Sequence changes in a minibinder against a Rap1a/Tai family immunity protein

The target was a Rap1a/Tai family immunity protein from Stenotrophomonas maltophilia.

Target sequence: MSSARASAYIQGVADASHGQWCGQGRILPHELVDHVSSHLRQLPRERLQQGASSLVAEALRTAFPCGGGASRGGSAEPGKDE

Starting binder sequence: MEELLKNKEVRKIPQEVVEKYPHSSPEVEKAAFVKEVRNDPSLSPKEREEYAKEAEKFSGDEWIIFIILASN

This is the structural model for those sequences.
Amino acid sequence: MSSARASAYIQGVADASHGQWCGQGRILPHELVDHVSSHLRQLPRERLQQGASSLVAEALRTAFPCGGGASRGGSAEPGKDE
Amino acid sequence: MEELLKNKEVRKIPQEVVEKYPHSSPEVEKAAFVKEVRNDPSLSPKEREEYAKEAEKFSGDEWIIFIILASN
Repeated sequence: MSSARASAYIQGVADASHGQWCGQGRILPHELVDHVSSHLRQLPRERLQQGASSLVAEALRTAFPCGGGASRGGSAEPGKDE
Repeated sequence: MEELLKNKEVRKIPQEVVEKYPHSSPEVEKAAFVKEVRNDPSLSPKEREEYAKEAEKFSGDEWIIFIILASN
């Protein structure tokens, strides 16, 4: 049973992070909360000193990555010598 | 905040606070949580003071993280 406060906060960050994570419209609110909570639990305690919105956005990107749109590695022609 | 999350009785309180004060700011929510902890008969007097003091130190971001973690 998820807290309404936690769910509302996470959904707000999810909306603000549009384009940074994928699965919008297919992920239930309690699933968002579960994945974010699991991500935060994995973090070293010192990481939890960072801003809450930044950590939630990171959790969403990690739990729901945009595989098809994230071909950043393929453009590494400049590599390190550019 | 780790100590608070280990106590199942304490983890129930944030949802109770939000339900009781549905349009409150994080500061009001935190203050209500501290009050509930200080009056929780399931906690020893030492636990009440220690947990209340730790919660009073939460920043707004830390309070939100605590609510998220306690929701599980």

All structures and effects on binding were predicted by computer, not measured.

Round 1 swapped binder glutamate 2 to phenylalanine, glutamate 29 to glutamine, aspartate 61 to phenylalanine and asparagine 72 to aspartate. The glutamates had formed salt bridges with target Arg45 and Arg5, respectively; Asp61 had touched target Gly51 and Ala52, and Asn72 target Ser37 and Arg41. The predicted effect was strongly negative. No reliable complex emerged, possibly because both charge pairs were removed.

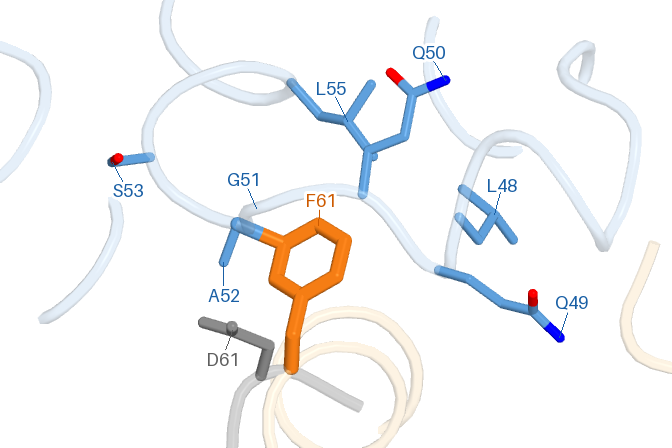
Aspartate 61 (gray) to phenylalanine (orange), with target residues including Gly51 and Ala52 (blue). Only one of the repeated predictions is pictured each time, with dashes for its possible hydrogen bonds; the description keeps to bonds found in a majority of the models.

Round 2 changed glutamate 2 to threonine, arginine 11 to glutamine, glutamate 62 to leucine and asparagine 72 to proline. On the target, the old residues had respectively paired with Arg45, approached the like-charged Arg41, grazed Gln49 and hydrogen-bonded to Ser37. The predicted effect was about neutral, and the parent sequence stayed. Thr2 hydrogen-bonded to target Arg45, perhaps standing in for the salt bridge, while the other new residues made little contact.

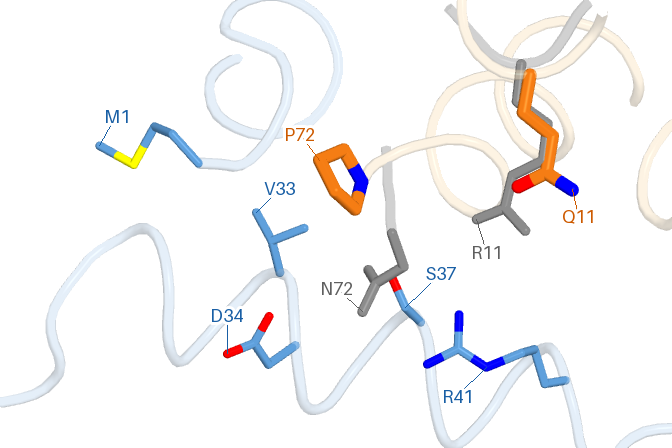
Asparagine 72 to proline and arginine 11 to glutamine, with target Asp34, Ser37 and Arg41.

Round 3 swapped valine 18 to serine in helix 2 and leucine 69 to valine in helix 5. Val18 had rested against target Arg5, and Leu69 against target Leu40 and Arg41. The variant was a better predicted binder and became the parent sequence. Ser18 touched target Ser3 and hydrogen-bonded to the target Ala4 backbone, suggesting that a small polar residue suited this spot. Val69 kept the packing and added backbone hydrogen bonds to target Ser37 and Arg41.

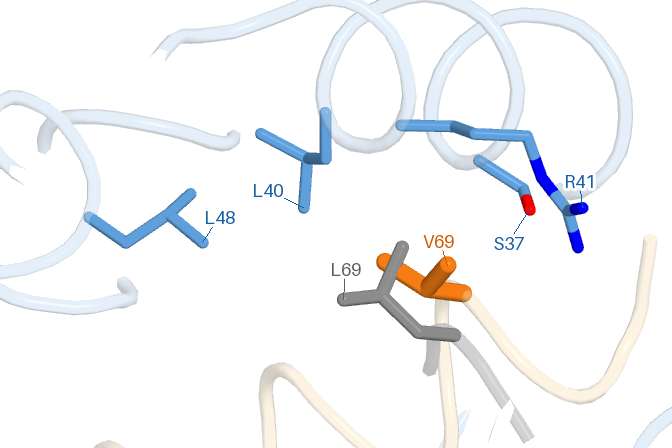
Leucine 69 to valine, with target Ser37, Leu40 and Arg41.

Round 4 changed glutamine 15 to arginine, serine 24 to threonine, glutamate 27 to leucine and valine 69 back to leucine. Gln15 had touched target Met1 and Ser3, the Ser24 backbone target Arg5, and Val69 target Ser37, Leu40 and Arg41; Glu27 had no lasting partner. The predicted effect was positive, and all four swaps were carried forward. Arg15 also reached target Ser2, and binder Asp61 gained a hydrogen bond to the target Ala52 backbone. Wider coverage of the target's amino terminus may have contributed.

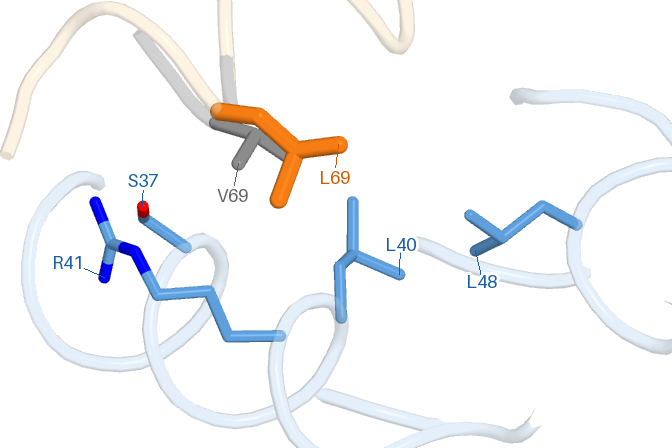
Valine 69 to leucine, with target Leu40, Arg41 and Leu48.

Round 5 swapped aspartate 61 to lysine and serine 71 to asparagine. Asp61 had contacted target Gly51 and Ala52, and Ser71 target Ser2. This gave a poorer predicted binder. Asn71 added hydrogen bonds to target Asp34 and Ser37, but Lys61 bonded to the backbone of target Gln49 instead of Ala52, and binder Ile65 left target Leu55. Those losses may have outweighed the gains.

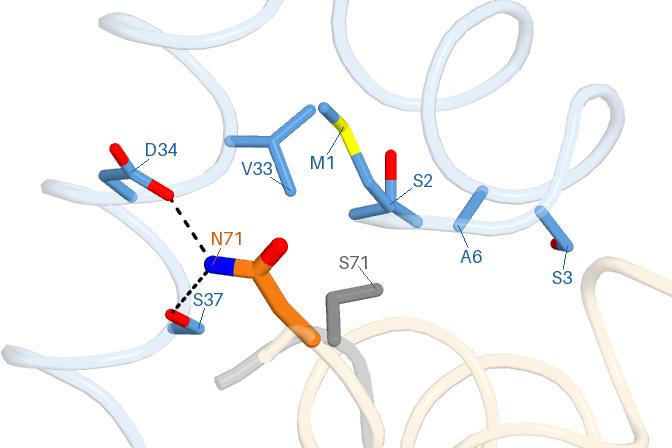
Serine 71 to asparagine, with target Ser2, Asp34 and Ser37.

Round 6 paired glutamate 2 to phenylalanine with serine 18 to valine, at the residues bonded to target Arg45 and Ala4. The predicted effect was sharply negative. The binder could not be placed reliably, plausibly because neither nonpolar side chain could supply those bonds.

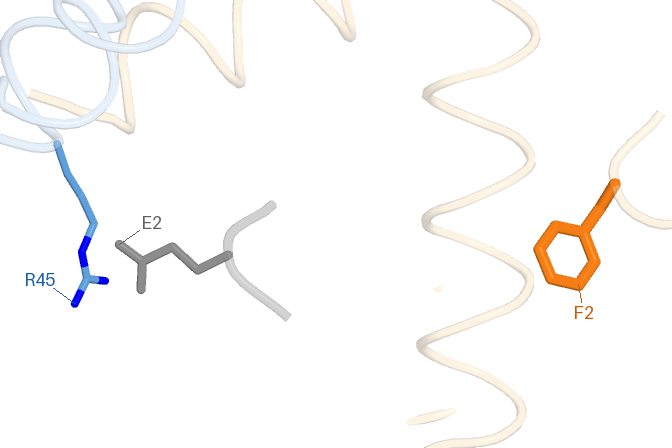
Glutamate 2 to phenylalanine, overlaid on the parent's pose, with target Arg45.

Round 7 changed glutamate 2 to phenylalanine, glutamate 29 to glutamine, tryptophan 63 to phenylalanine and serine 71 to asparagine. The glutamates had paired with target Arg45 and Arg5, Trp63 had brushed target Arg5, and Ser71 had touched target Ser2. The variant was a much poorer predicted binder. Phe2 and Gln29 still lay against the arginines but formed no salt bridges, suggesting that packing alone was insufficient there.

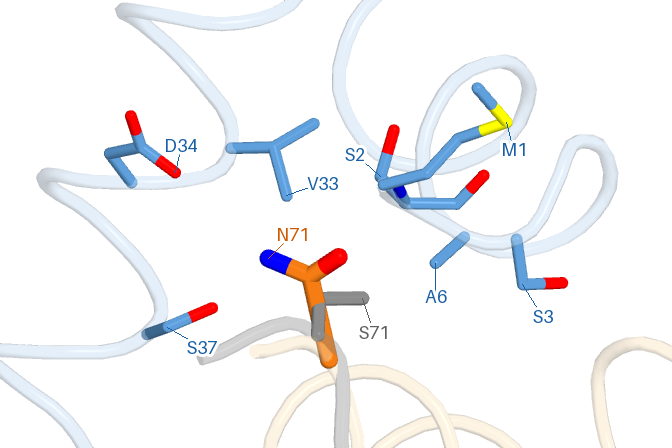
Serine 71 to asparagine, with target Ser2 and Val33.

Round 8 swapped isoleucine 64 to glycine and isoleucine 68 to leucine in helix 5. Ile64 had contacted target Arg5, Tyr9 and Ala52, and Ile68 target Ala6, Ile10, Ser37 and Leu40. The predicted effect was strongly negative, with no dependable binding geometry. Glycine removes packing surface and destabilizes helices, a likely cause, although leucine's different branching could also have mattered.

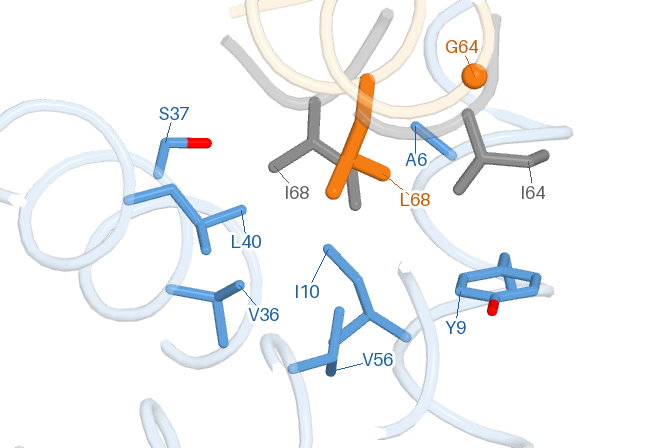
Isoleucine 68 to leucine and isoleucine 64 to glycine, with target Tyr9, Ile10 and Leu40.

Round 9 changed arginine 15 to threonine and threonine 24 to tyrosine. Arg15 had spanned target Met1 to Ser3, and the backbone of loop residue Thr24 had bonded to target Arg5. A far poorer predicted binder resulted, and its placement was uncertain. Shorter reach at position 15 or added bulk in the loop could have been responsible.

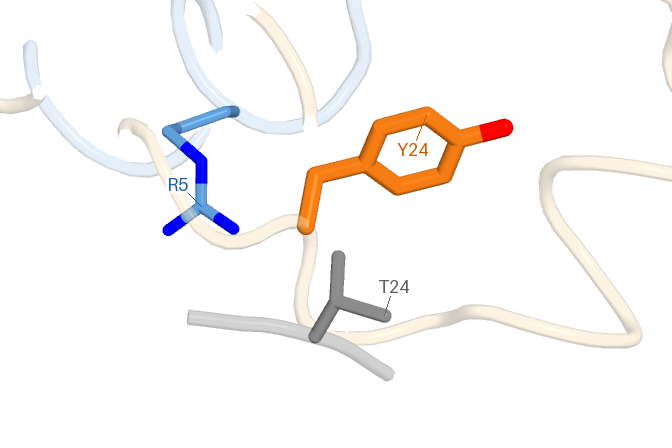
Threonine 24 to tyrosine, overlaid on the parent's pose, with target Arg5.

Round 10 swapped arginine 15 to serine and isoleucine 67 to serine. Arg15 had covered the target's first three residues, and Ile67 target Arg5 and Ala6. The predicted effect was negative. Ser15 reached only target Ser3, and Ser67 merely grazed target Ala6, so both were probably too short to preserve the packing.

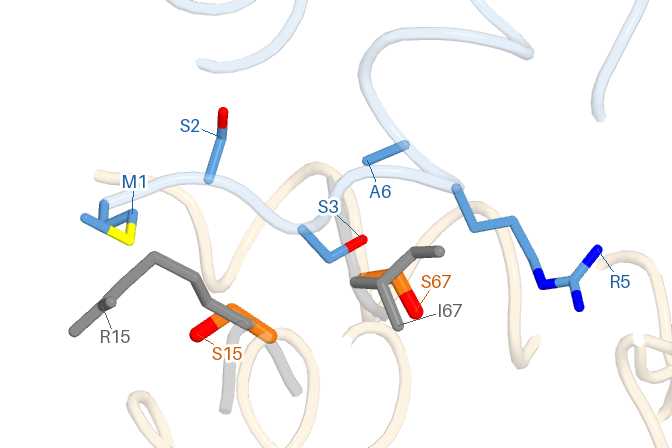
Arginine 15 and isoleucine 67 to serine, with target Ser3, Arg5 and Ala6.

Round 11 changed glutamate 2 to phenylalanine, proline 14 to alanine, arginine 15 to glutamate and serine 71 to asparagine. Glu2 had paired with target Arg45, while the others had met the target's amino terminus, Pro14 only lightly. The variant was a much poorer predicted binder. Ala14 and Glu15 made no stable contact, and a new salt bridge from binder Glu54 to target Arg45 apparently could not offset the losses.

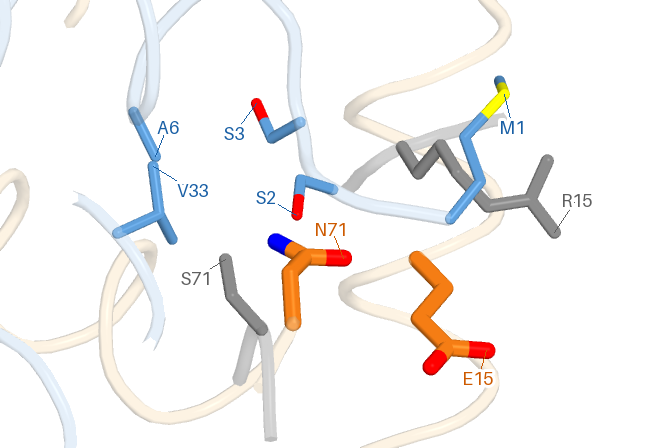
Serine 71 to asparagine and arginine 15 to glutamate, with target Met1, Ser2 and Ser3.

Round 12 combined isoleucine 64 to threonine with serine 71 to asparagine. Ile64 had lain against target Arg5, Tyr9 and Ala52, and Ser71 against target Ser2. The predicted effect was negative. Asn71 hydrogen-bonded to target residues including Asp34 and Ser37, but Thr64 lost target Arg5. Polar bonds, which compete with water, may have been poor compensation for nonpolar packing.

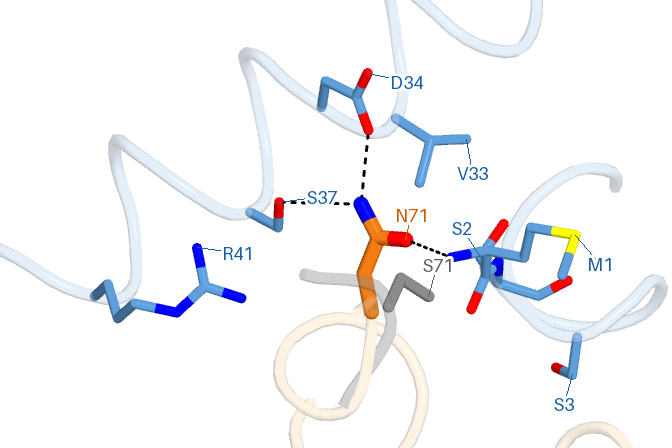
Serine 71 to asparagine, with target Met1, Ser2, Asp34 and Ser37.

Round 13 swapped glutamate 62 to glutamine and isoleucine 64 to tyrosine. Glu62 had lacked a steady partner, whereas Ile64 had touched target Arg5, Tyr9 and Ala52. This was a better predicted binder and became the parent sequence. Tyr64 lay against target Arg5 and Tyr9, both suitable neighbors for an aromatic ring, and Gln62 brushed target Gln49. The contacts did not show which swap helped.

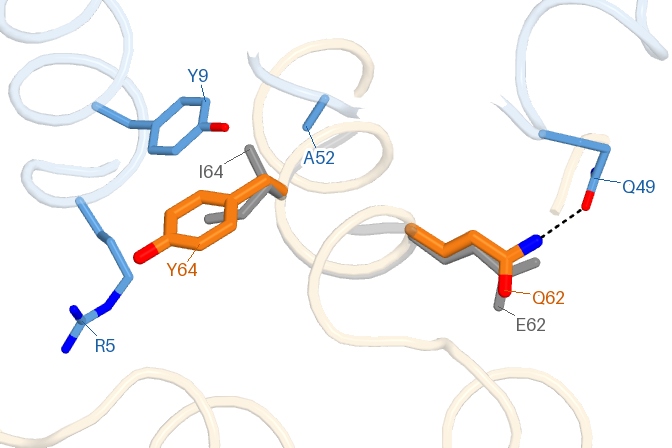
Isoleucine 64 to tyrosine and glutamate 62 to glutamine, with target Arg5, Tyr9 and Gln49.

Round 14 changed glutamate 2 to lysine and glutamate 29 to glutamine, at the salt bridges to target Arg45 and Arg5. The predicted effect was strongly negative. Lys2 hydrogen-bonded to the target Leu43 backbone, and Gln29 to target Arg5. These bonds probably could not replace the charge pairs, and target Arg45 may have repelled the lysine.

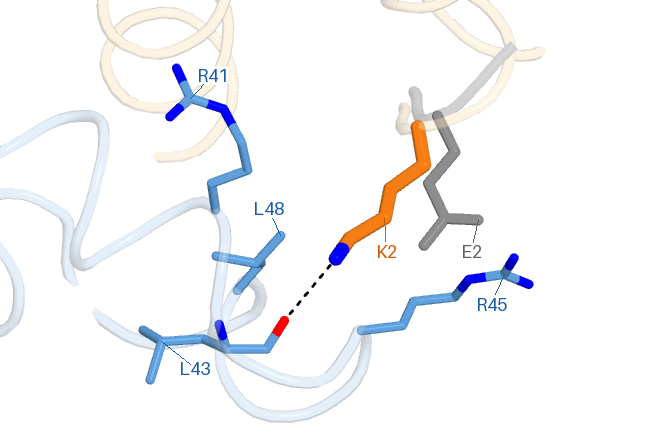
Glutamate 2 to lysine, with target Leu43 and Arg45.

Round 15 swapped isoleucine 65 to histidine and isoleucine 67 to alanine. Ile65 had nestled among target Leu48, Ala52 and Leu55, and Ile67 against target Arg5 and Ala6. The variant was a far poorer predicted binder, without a trustworthy docked structure. A polar ring in a hydrophobic patch, together with less bulk at position 67, probably undermined helix 5 packing.

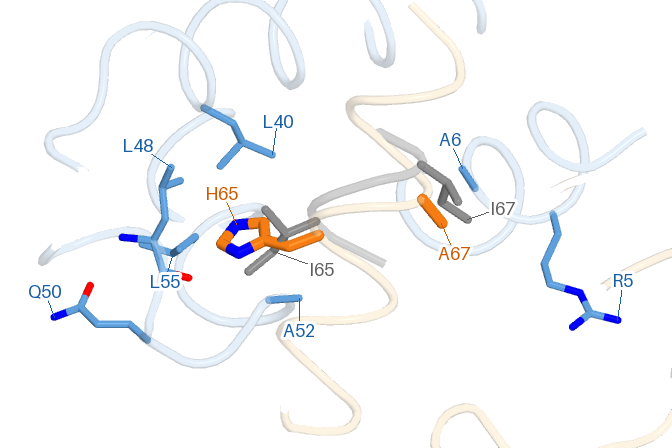
Isoleucine 65 to histidine and isoleucine 67 to alanine, with target Ala6, Leu48 and Leu55.

Round 16 returned arginine 15 to glutamine and threonine 24 to serine. Arg15 had touched target Met1 to Ser3, and Thr24 target Arg5. The predicted effect was negative. Ser24 kept the backbone bond, while Gln15 hydrogen-bonded to the target Ser2 backbone but lost target Met1, suggesting that arginine's reach mattered.

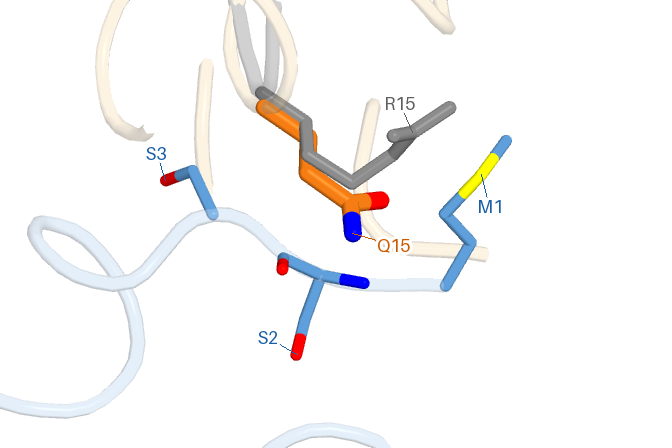
Arginine 15 to glutamine, with target Met1, Ser2 and Ser3.

Round 17 changed tyrosine 64 to isoleucine and asparagine 72 to aspartate. Tyr64 had contacted target Arg5 and Tyr9, and Asn72 target Arg41. The predicted effect was roughly neutral, so the parent sequence was retained. Ile64 kept both partners and added target Ala52, while Asp72 only skimmed target Met1 and Asp34. An aromatic ring at position 64 thus appeared dispensable.

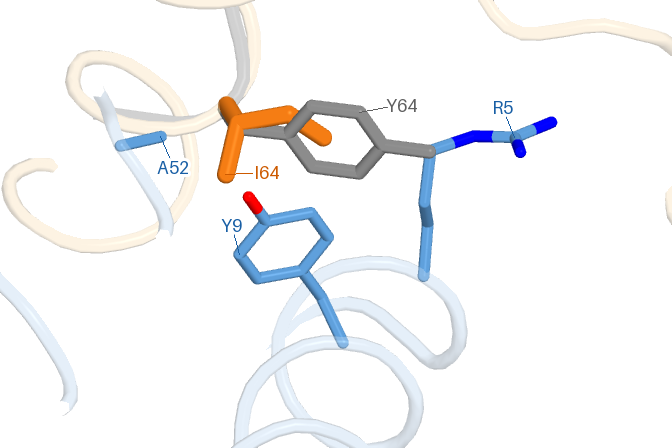
Tyrosine 64 to isoleucine, with target Arg5, Tyr9 and Ala52.

Round 18 swapped glutamate 2 to valine, glutamate 29 to arginine, glutamine 62 to threonine and leucine 69 to lysine. The glutamates had paired with target Arg45 and Arg5, Gln62 had grazed target Gln49, and Leu69 had rested on target Leu40 and Arg41. A much poorer predicted binder resulted, with no reliable placement. Lost salt bridges and new positive charges near target arginines were likely causes.

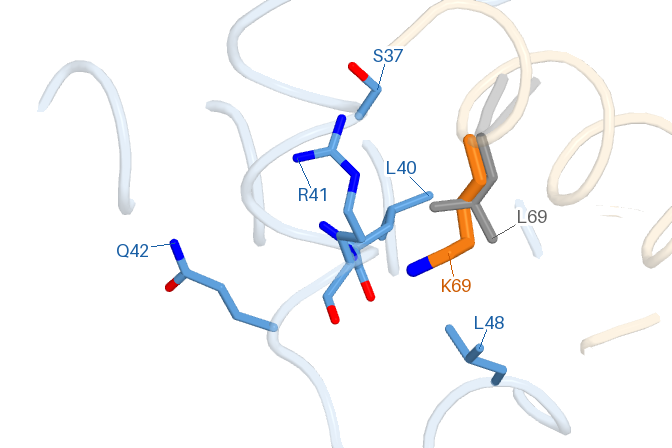
Leucine 69 to lysine, overlaid on the parent's pose, with target Leu40 and Arg41.

Round 19 changed tyrosine 64 to leucine and asparagine 72 to histidine. Tyr64 had touched target Arg5 and Tyr9, and Asn72 target Arg41. The predicted effect was negative. Leu64 met the same target residues as isoleucine had, and His72 lightly touched target Asp34 and Arg41, so the contacts offered no clear explanation.

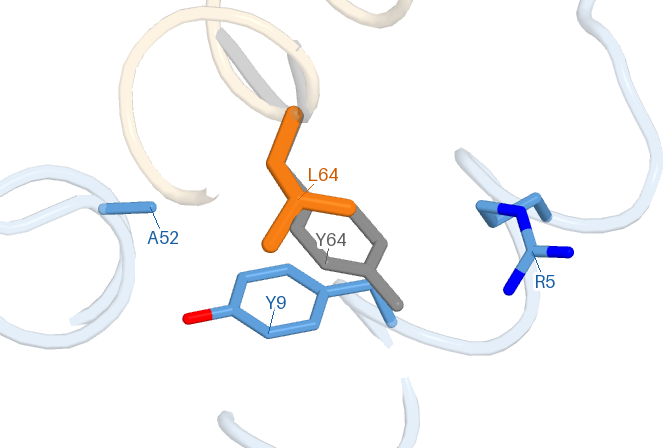
Tyrosine 64 to leucine, with target Arg5, Tyr9 and Ala52.

The best design came from round 13 and was a far better predicted binder than the start, with a confidently modelled interface. It carried Arg15, Ser18, Thr24, Leu27, Gln62 and Tyr64 as its changes.

Final binder sequence: MEELLKNKEVRKIPREVSEKYPHTSPLVEKAAFVKEVRNDPSLSPKEREEYAKEAEKFSGDQWYIFIILASN

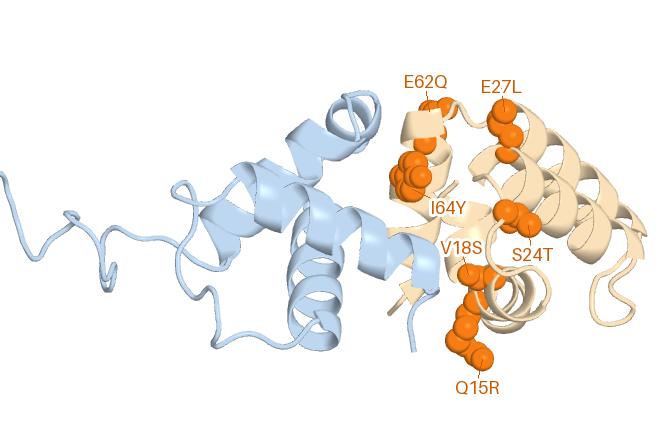
The final complex, with the target pale blue, the binder pale orange and side chains differing from the start as orange spheres.

No swap was tested alone, so preferences at single positions remain inferences. The predictions favored a hydrophobic face on binder helix 5: tyrosine or isoleucine at 64 against target Arg5 and Tyr9, Ile65 against target Leu48 and Leu55, Ile67 against target Ala6, Ile68 against target Ile10 and Leu40, and leucine or valine at 69 against target Leu40 and Arg41. Around this face they favored binder Glu29 opposite target Arg5 and binder Glu2 opposite target Arg45, where a hydrogen-bonding threonine was also tolerated. At the target's amino terminus they favored the binder's long Arg15 and small polar Ser18, with the loop backbone at 24 and 25 holding target Arg5.

The predictions disfavored variants with small or polar residues in the hydrophobic face, nonpolar residues at 2, positive charges at 2, 29, 61 or 69, shorter residues at 15, or a bulky ring at 24. Every variant with Asn71 was also a poorer predicted binder, even when it gained hydrogen bonds.